# Antibody mutations against a Desulfobacterales core-binding domain protein

The target is a core-binding (CB) domain-containing protein from Desulfobacterales: MALTIPDHLSAIRSYIEKRYKADETFRDIYSDYLTYLDALRFWSRNSTDVAPVRRREYAQLVSELEKELIQTLKKGSDEAS

The starting antibody Fv, numbered sequentially along each chain: VH: QVQLQQSGPGLVKPSGTLSLTCAVSGASISSRGSWSWVRQSPGRGLEWIGGILLSRIKIYSPSLKSRVTMSVDQPKNQFSLHLTSVTAADTAVYYCARQSSSSGYWGQGTLVTVSS VL: DIQLTQSPSSLSVSVGDRVTITCRASQALGKNLAWYQQKPGKAPKLLLYAADKLQSGVPSRFSGSGSGTDFTLTISSLQPEDFATYYCQHLPSFEFFGGGTKVEIK

Backbone model:
Amino acid sequence: MALTIPDHLSAIRSYIEKRYKADETFRDIYSDYLTYLDALRFWSRNSTDVAPVRRREYAQLVSELEKELIQTLKKGSDEAS
Amino acid sequence: QVQLQQSGPGLVKPSGTLSLTCAVSGASISSRGSWSWVRQSPGRGLEWIGGILLSRIKIYSPSLKSRVTMSVDQPKNQFSLHLTSVTAADTAVYYCARQSSSSGYWGQGTLVTVSS
Amino acid sequence: DIQLTQSPSSLSVSVGDRVTITCRASQALGKNLAWYQQKPGKAPKLLLYAADKLQSGVPSRFSGSGSGTDFTLTISSLQPEDFATYYCQHLPSFEFFGGGTKVEIK
Repeated sequence: MALTIPDHLSAIRSYIEKRYKADETFRDIYSDYLTYLDALRFWSRNSTDVAPVRRREYAQLVSELEKELIQTLKKGSDEAS
Repeated sequence: QVQLQQSGPGLVKPSGTLSLTCAVSGASISSRGSWSWVRQSPGRGLEWIGGILLSRIKIYSPSLKSRVTMSVDQPKNQFSLHLTSVTAADTAVYYCARQSSSSGYWGQGTLVTVSS
Repeated sequence: DIQLTQSPSSLSVSVGDRVTITCRASQALGKNLAWYQQKPGKAPKLLLYAADKLQSGVPSRFSGSGSGTDFTLTISSLQPEDFATYYCQHLPSFEFFGGGTKVEIK
């Protein structure tokens, strides 16, 4: 099946897919990113008492991971060029 | 292949501190992952204790939060669990794990007994 | 509160039997459920993720189904090495495990 790409990253789909195939470290970063997006979605729908805290925690994690994966793509692109 | 190797004492006195370390090979803990501790006992089954994300963000089980601390040693590629003020109820097999939506790697487990 | 309820809690079966284990969630999970196998003295081993996807190296006699709140693990023809305890877990959050289903000989 095709690799999941969030809509807001669709413009760089080919860079993500290429790096994902070639780089085990990037595969792990991107896999974690998708995992934390799923967790954020779960806690955003969840109504338990801890859900507001978990939403904030996972929103922070998603933001941090997006910065890291974009930075990794830039670094790899520069080195490959 | 990600491998997790646990170490730490298997006997702890009541009111003492349980301390365990998980050494990771085959992946770096500094760049990613949910690095967690889970324990298992006959009375409570599998119980998530907490996790470390991005090697720095710590999320703890609400029931254990007041007694638990986790830490990362990035140079050694290790993470640790500390559980204070232990009682017999804390006797369990403790596992470290690396988990994602599509993978789960677990340490070998450490039986920790809380006894005089 | 989020709970994963497994049934049955234990099961006595023979080699060759078709085994079905259920996991019910108190809140909809989509397909975000994993199944683990655990043998005595060993760590849990991931069998399936995303409700129905086999982890690498897992025999095809294992299958999963379900979405939302009701999930099933099936072993089509039980083998001697399949006697174990099986757990479900909600993977994106990692915090929630089922109580386990012990599959025993006889």

All structures and effects described here come from computation and have not been verified by measurement.

## VH R32H and VL F94P

Problem: VH Arg32 in CDR-H1 rests against target Asp32, and VL Phe94 in CDR-L3 against target Thr35. Is R32H with F94P a predicted upgrade over the starting design?

Solution: No, it's a sideways move, so the start remains our working design. VH His32 reaches target Ile29 as well as Asp32, while VL Pro94 leaves Thr35 and only grazes Tyr58. VL Ser93 gains a hydrogen bond to target Trp43. Gains and losses may cancel, but we cannot separate the two mutations.

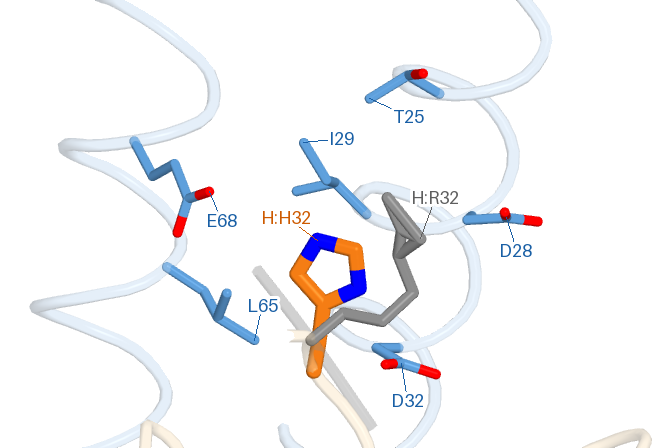
VH R32H near target Ile29 and Asp32, with the old side chain gray, the new one orange and target residues blue. Dashes in these pictures mark polar contacts in a single prediction; only those that persist from model to model count as bonds in the text.

## VH S34F

Problem: VH Ser34 in CDR-H1 makes a backbone hydrogen bond with target Tyr36. Is predicted binding preserved in the S34F variant?

Solution: Yes, essentially preserved, and we keep Ser. The new ring packs against target Tyr36 instead, perhaps making up for the lost bond.

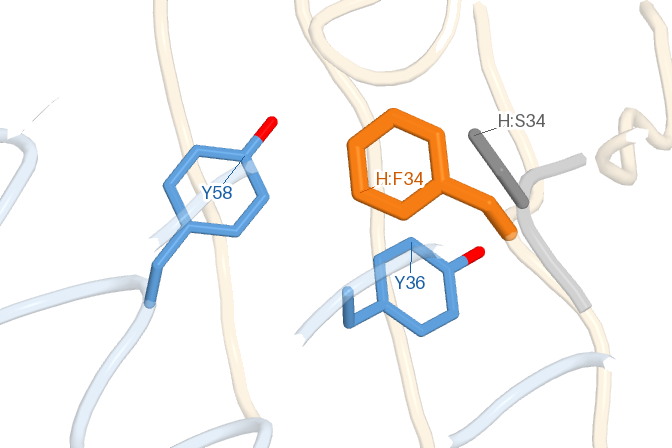
VH S34F with target Tyr36 and Tyr58.

## VH S100G

Problem: VH Ser100 in CDR-H3 only brushes target Asp32 and Thr35. Does the model expect the target to be bound less tightly after S100G?

Solution: No, about equally tightly, and the working design stands. Glycine makes no lasting contact, suggesting that the serine side chain contributes little.

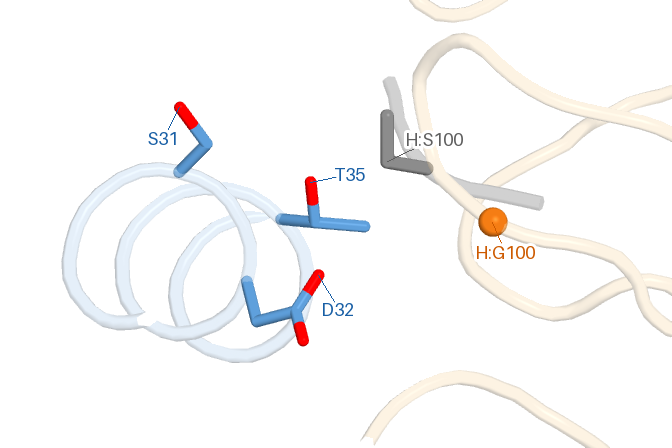
VH S100G with target Ser31, Asp32 and Thr35.

## VL E95Q

Problem: VL Glu95 in CDR-L3 lies against target Trp43 and forms a salt bridge with Arg54. State how E95Q alters the modelled interaction.

Solution: The modelled interaction is diminished, so Glu stays. Glutamine hydrogen-bonds to target Arg54 but no longer packs on Trp43. It is similar in size but neutral, so the missing charge is the likely cause.

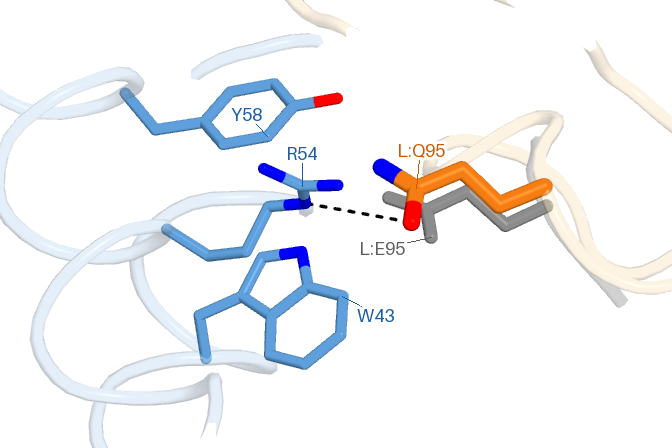
VL E95Q with target Trp43, Arg54 and Tyr58.

## VL Q27H

Problem: VL Gln27 in CDR-L1 touches and hydrogen-bonds to target Asn46, a loop residue. Is predicted binding preserved, improved or reduced following Q27H?

Solution: Preserved, and we stay with Gln. Histidine makes both contacts too, probably because its ring nitrogens can stand in for the amide.

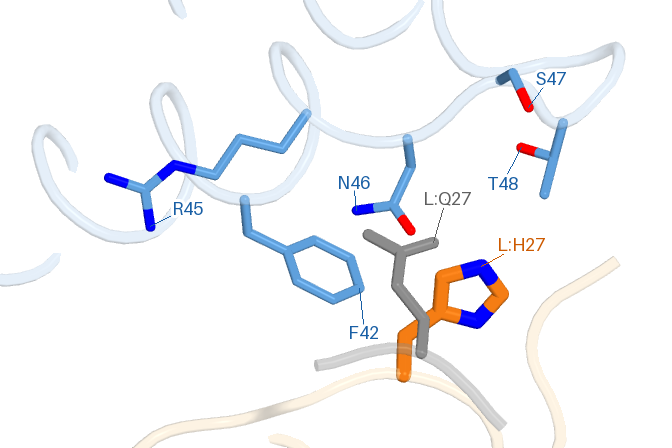
VL Q27H with target Phe42, Arg45 and Asn46.

## VH Y60F

Problem: VH Tyr60 in CDR-H2 makes a backbone hydrogen bond with target Arg54. Is Y60F an upgrade for predicted binding?

Solution: No, it's a sideways move and is not adopted. Phenylalanine keeps the bond, as we would expect when the tyrosine hydroxyl takes no part in it.

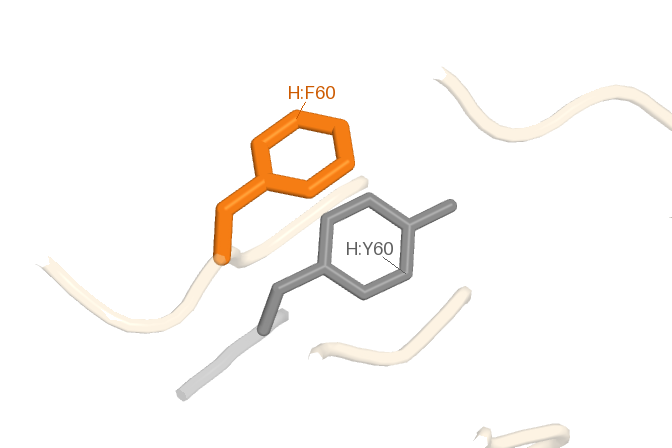
VH Y60F, with no target residue near enough to draw.

## VH G33P

Problem: VH Gly33 in CDR-H1 makes backbone hydrogen bonds with target Asp32 and Tyr36. Does the G33P variant preserve computed binding?

Solution: Yes, roughly, and Gly remains. Proline, which has no backbone NH, gives up both bonds but nestles against target Asp32 and Leu65. That packing plausibly offsets the loss.

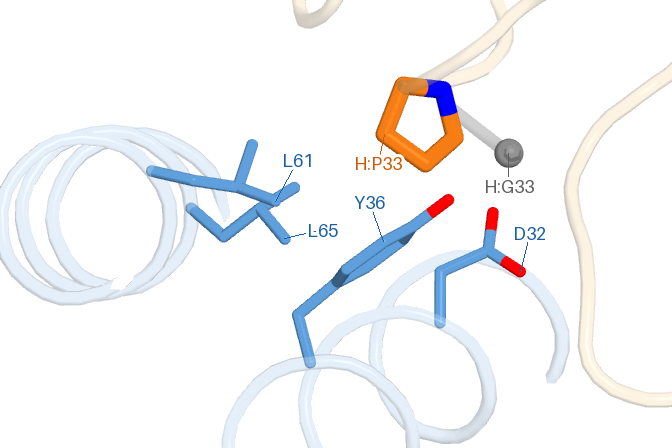
VH G33P with target Asp32, Tyr36 and Leu65.

## VL P92A

Problem: VL Pro92 in CDR-L3 sits against the helix bearing target Asp38 and Ala39. Will the target be bound less tightly after P92A, according to the model?

Solution: No, it is predicted to be bound more tightly, and this variant becomes the working design. Alanine keeps both contacts. New hydrogen bonds link VL Asn32 to target Asp38 and VL Gln27 to the backbone of target Phe42. Removing proline's constraint may let the VL loops settle more favorably.

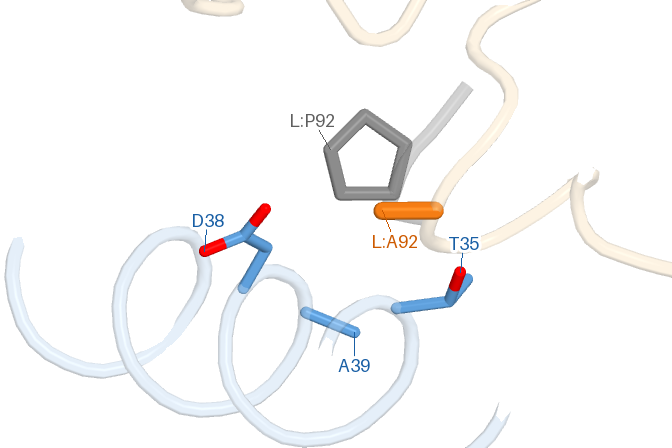
VL P92A with target Thr35, Asp38 and Ala39.

## VH I59L and VL A92L

Problem: VH Ile59 in CDR-H2 lies across target Arg54, Glu57 and Tyr58, and VL Ala92 touches target Asp38 and Ala39. State how I59L with A92L alters the predicted interaction.

Solution: The predicted interaction is diminished, and neither mutation is kept. Both leucines retain the old contacts, and VL Leu92 adds target Phe42 and a backbone hydrogen bond with Tyr58. However, VL Asn32 loses its packing on target Asp38, as does VL Phe96 on target Phe42. The neighbors may be displaced, though we cannot blame either leucine alone.

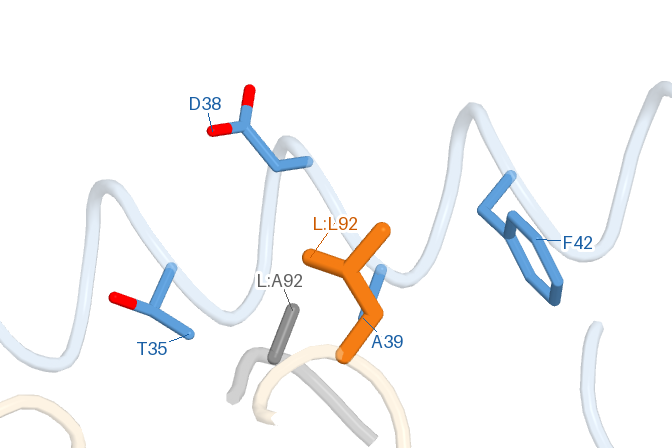
VL A92L with target Asp38, Ala39 and Phe42.

## VL S93Y

Problem: In the working design, VL Ser93 in CDR-L3 makes a backbone hydrogen bond with target Tyr58. Is modelled binding preserved, improved or reduced following S93Y?

Solution: Reduced, so Ser stays. Tyrosine trades that bond for one to target Asp38 and packs against Ala39 and Phe42. Both hydrogen bonds gained with VL P92A disappear, suggesting that the large ring disturbs its neighbors' partnerships.

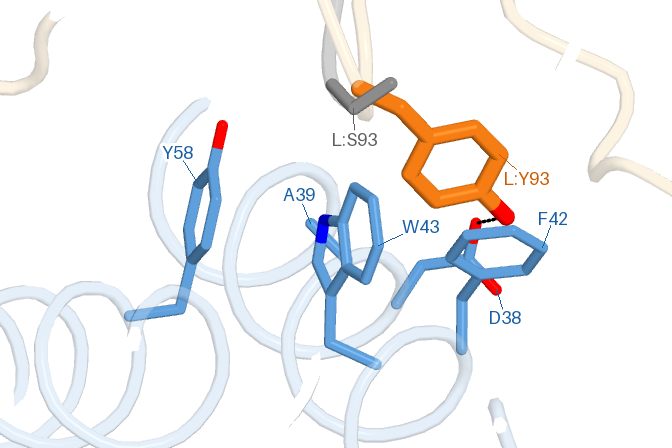
VL S93Y with target Asp38, Ala39, Phe42 and Tyr58.

## VH L53Y and VH S101A

Problem: VH Leu53 in CDR-H2 contacts target Tyr36 and Leu61, and VH Ser101 in CDR-H3 contacts target Thr35. Is L53Y with S101A a predicted upgrade over the working design?

Solution: Yes, it's an upgrade, and both mutations join the working design. VH Tyr53 meets the same two residues, VH Ala101 scarcely reaches Thr35, and VH Gly33 regains a backbone hydrogen bond with target Asp32. A broad ring may cover this hydrophobic patch better, but neither mutation is tested alone.

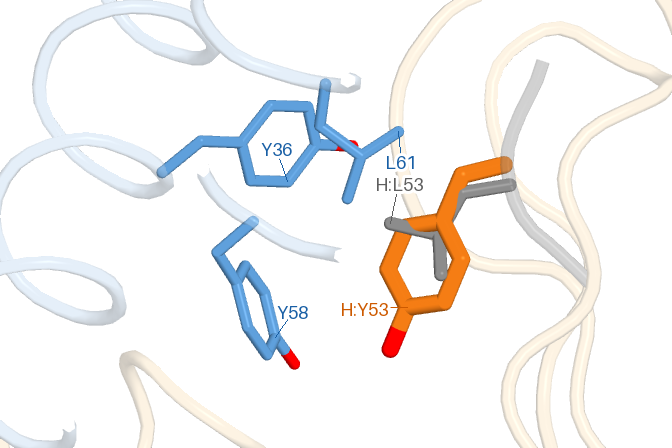
VH L53Y with target Tyr36, Tyr58 and Leu61.

## VL A92H

Problem: VL Ala92 still rests on target Asp38 and Ala39. Is predicted binding preserved in the A92H variant?

Solution: Yes, essentially preserved, and Ala is retained. Histidine hydrogen-bonds to target Asp38, packs against Ala39 and Phe42, and makes backbone hydrogen bonds with Trp43 and Tyr58. But the antibody shifts on the target, and VH Arg32 and Gly33 lose hold of target Asp32. Gains at one site seem to be paid for at another.

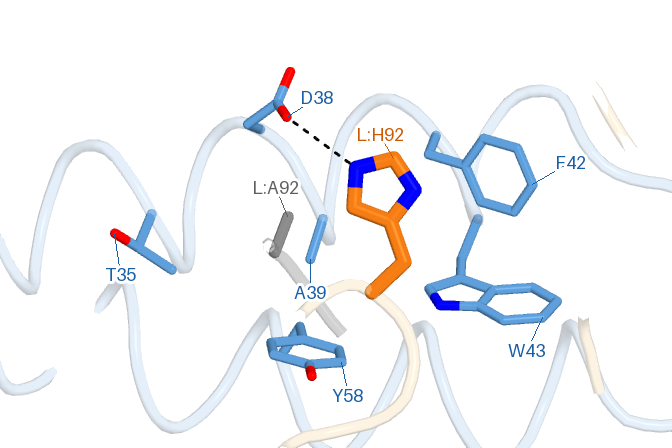
VL A92H with target Asp38, Ala39, Phe42, Trp43 and Tyr58.

## VL S93P and VL E95P

Problem: VL Ser93 now hydrogen-bonds to target Trp43 and, through the backbone, Tyr58. VL Glu95 touches target Trp43 and pairs with Arg54. Is the target expected to be bound less tightly after S93P with E95P?

Solution: Yes, less tightly in the model, and both are dropped. VL Pro93 contacts target Phe42, Trp43 and Tyr58, but VL Pro95 merely skims Tyr58. The antibody moves, and VL Asp1 takes over the salt bridge to target Arg54, apparently without making up the loss. Two prolines may also distort CDR-L3, and their effects cannot be separated.

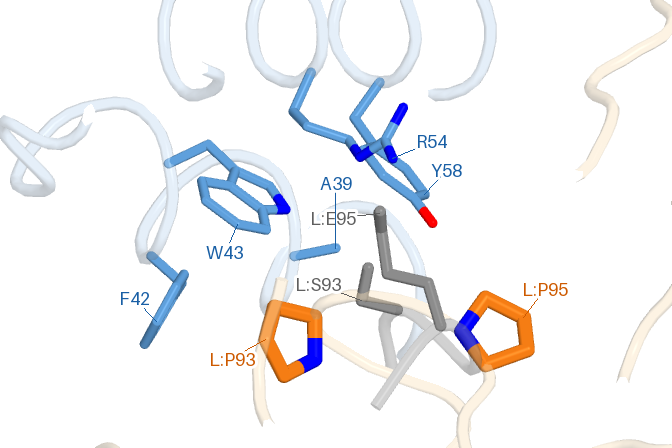
VL S93P and E95P with target Phe42, Trp43, Arg54 and Tyr58.

## VH R32H

Problem: VH Arg32 now lies against target Ile29 and Asp32. State how R32H on its own alters the computed interaction.

Solution: The computed interaction is enhanced, and His enters the working design. It keeps both contacts, adds target Asp28 and hydrogen-bonds to Asp32. VH Ala101 also gains packing on target Ser31 and a backbone hydrogen bond with Asp32. The compact ring probably fits this helix better than a long, flexible arginine. The earlier tie involved VL F94P and a different background, either of which could have masked a benefit.

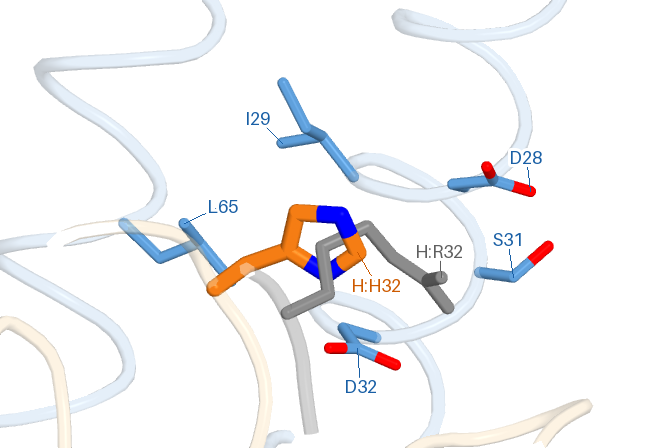
VH R32H with target Asp28, Ile29, Ser31 and Asp32.

## VL E95Q in the current working design

Problem: VL Glu95 now both packs against target Arg54 and forms a salt bridge with it. Is predicted binding preserved, improved or reduced following E95Q?

Solution: Greatly reduced, so Glu stays. Glutamine still touches and hydrogen-bonds to target Arg54, which again points to charge as the missing ingredient. VL Gln27 and Leu29 also lose contacts with target Phe42, and VL Ser93 loses its bond to target Trp43.

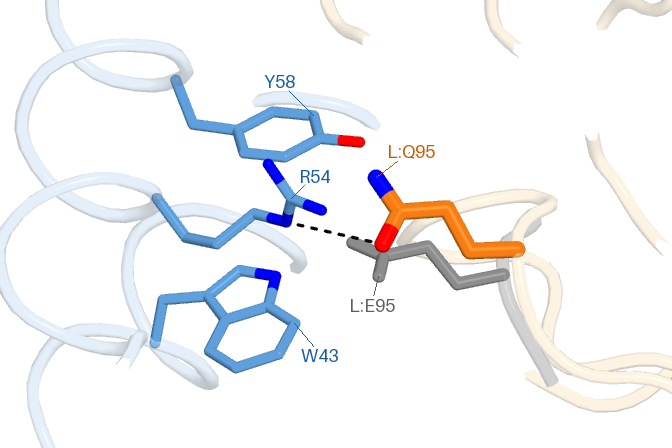
VL E95Q with target Trp43, Arg54 and Tyr58.

## VL E95V

Problem: VL Glu95 has the same packing and salt bridge with target Arg54. Is E95V an upgrade for predicted binding?

Solution: No, it's a large downgrade and is set aside. Valine hardly reaches target Arg54, and hydrogen bonds from VL Ser93 to target Trp43 and VL Ala28 to target Arg45 vanish. A short, nonpolar side chain offers neither charge nor a hydrogen-bond partner, which likely explains the drop.

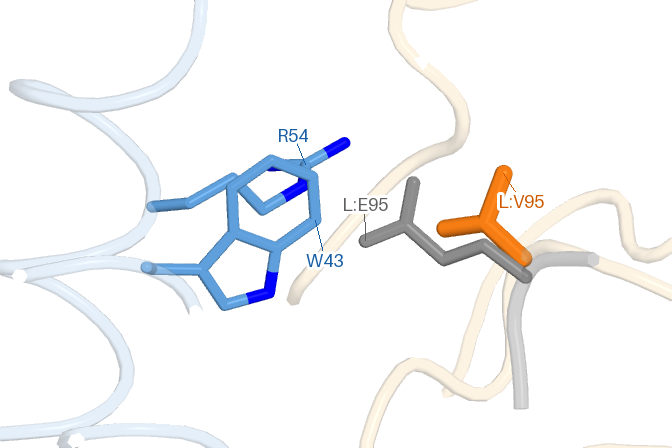
VL E95V with target Trp43 and Arg54.

## What this target wants from a binder

The best design carries VH R32H, L53Y and S101A with VL P92A. Its interface is modelled with confidence, and its predicted binding is far better than the start's.

Its sequence: VH: QVQLQQSGPGLVKPSGTLSLTCAVSGASISSHGSWSWVRQSPGRGLEWIGGIYLSRIKIYSPSLKSRVTMSVDQPKNQFSLHLTSVTAADTAVYYCARQSASSGYWGQGTLVTVSS VL: DIQLTQSPSSLSVSVGDRVTITCRASQALGKNLAWYQQKPGKAPKLLLYAADKLQSGVPSRFSGSGSGTDFTLTISSLQPEDFATYYCQHLASFEFFGGGTKVEIK

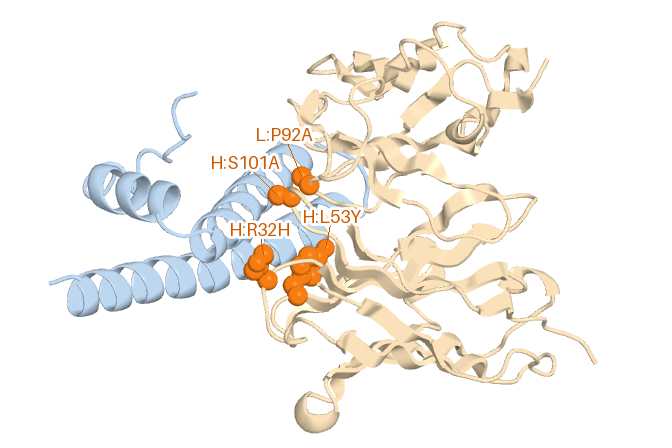
The final complex, with the target pale blue, the antibody pale orange and the mutated side chains as orange spheres.

Most clearly, the predictions favor a negative charge at VL 95, facing target Arg54. Every variant without that glutamate fares worse.

On the VH side, they favor histidine at 32 against target Asp28, Ile29 and Asp32, and Tyr53 over target Tyr36 and Leu61, a gain shown only together with Ala101. VH Leu54, Ile57 and Ile59 lay nonpolar side chains along the target helix from Arg54 to Glu64, and VH Arg56 pairs with target Glu64.

On the VL side, they favor alanine over proline at 92, beside target Asp38 and Ala39, with histidine doing about as well as alanine. Serine at 93 hydrogen-bonds to target Trp43 and Tyr58, while VL Ile2, Leu29, His90 and Phe96 gather around target Phe42.

The mutations tried at VH 33, 34, 60 and 100 and VL 27 make little difference. The predictions argue against a neutral residue at VL 95, tyrosine at VL 93, paired prolines at VL 93 and 95, and paired leucines at VH 59 and VL 92. Added contacts at one position are no sure gain when other residues lose theirs.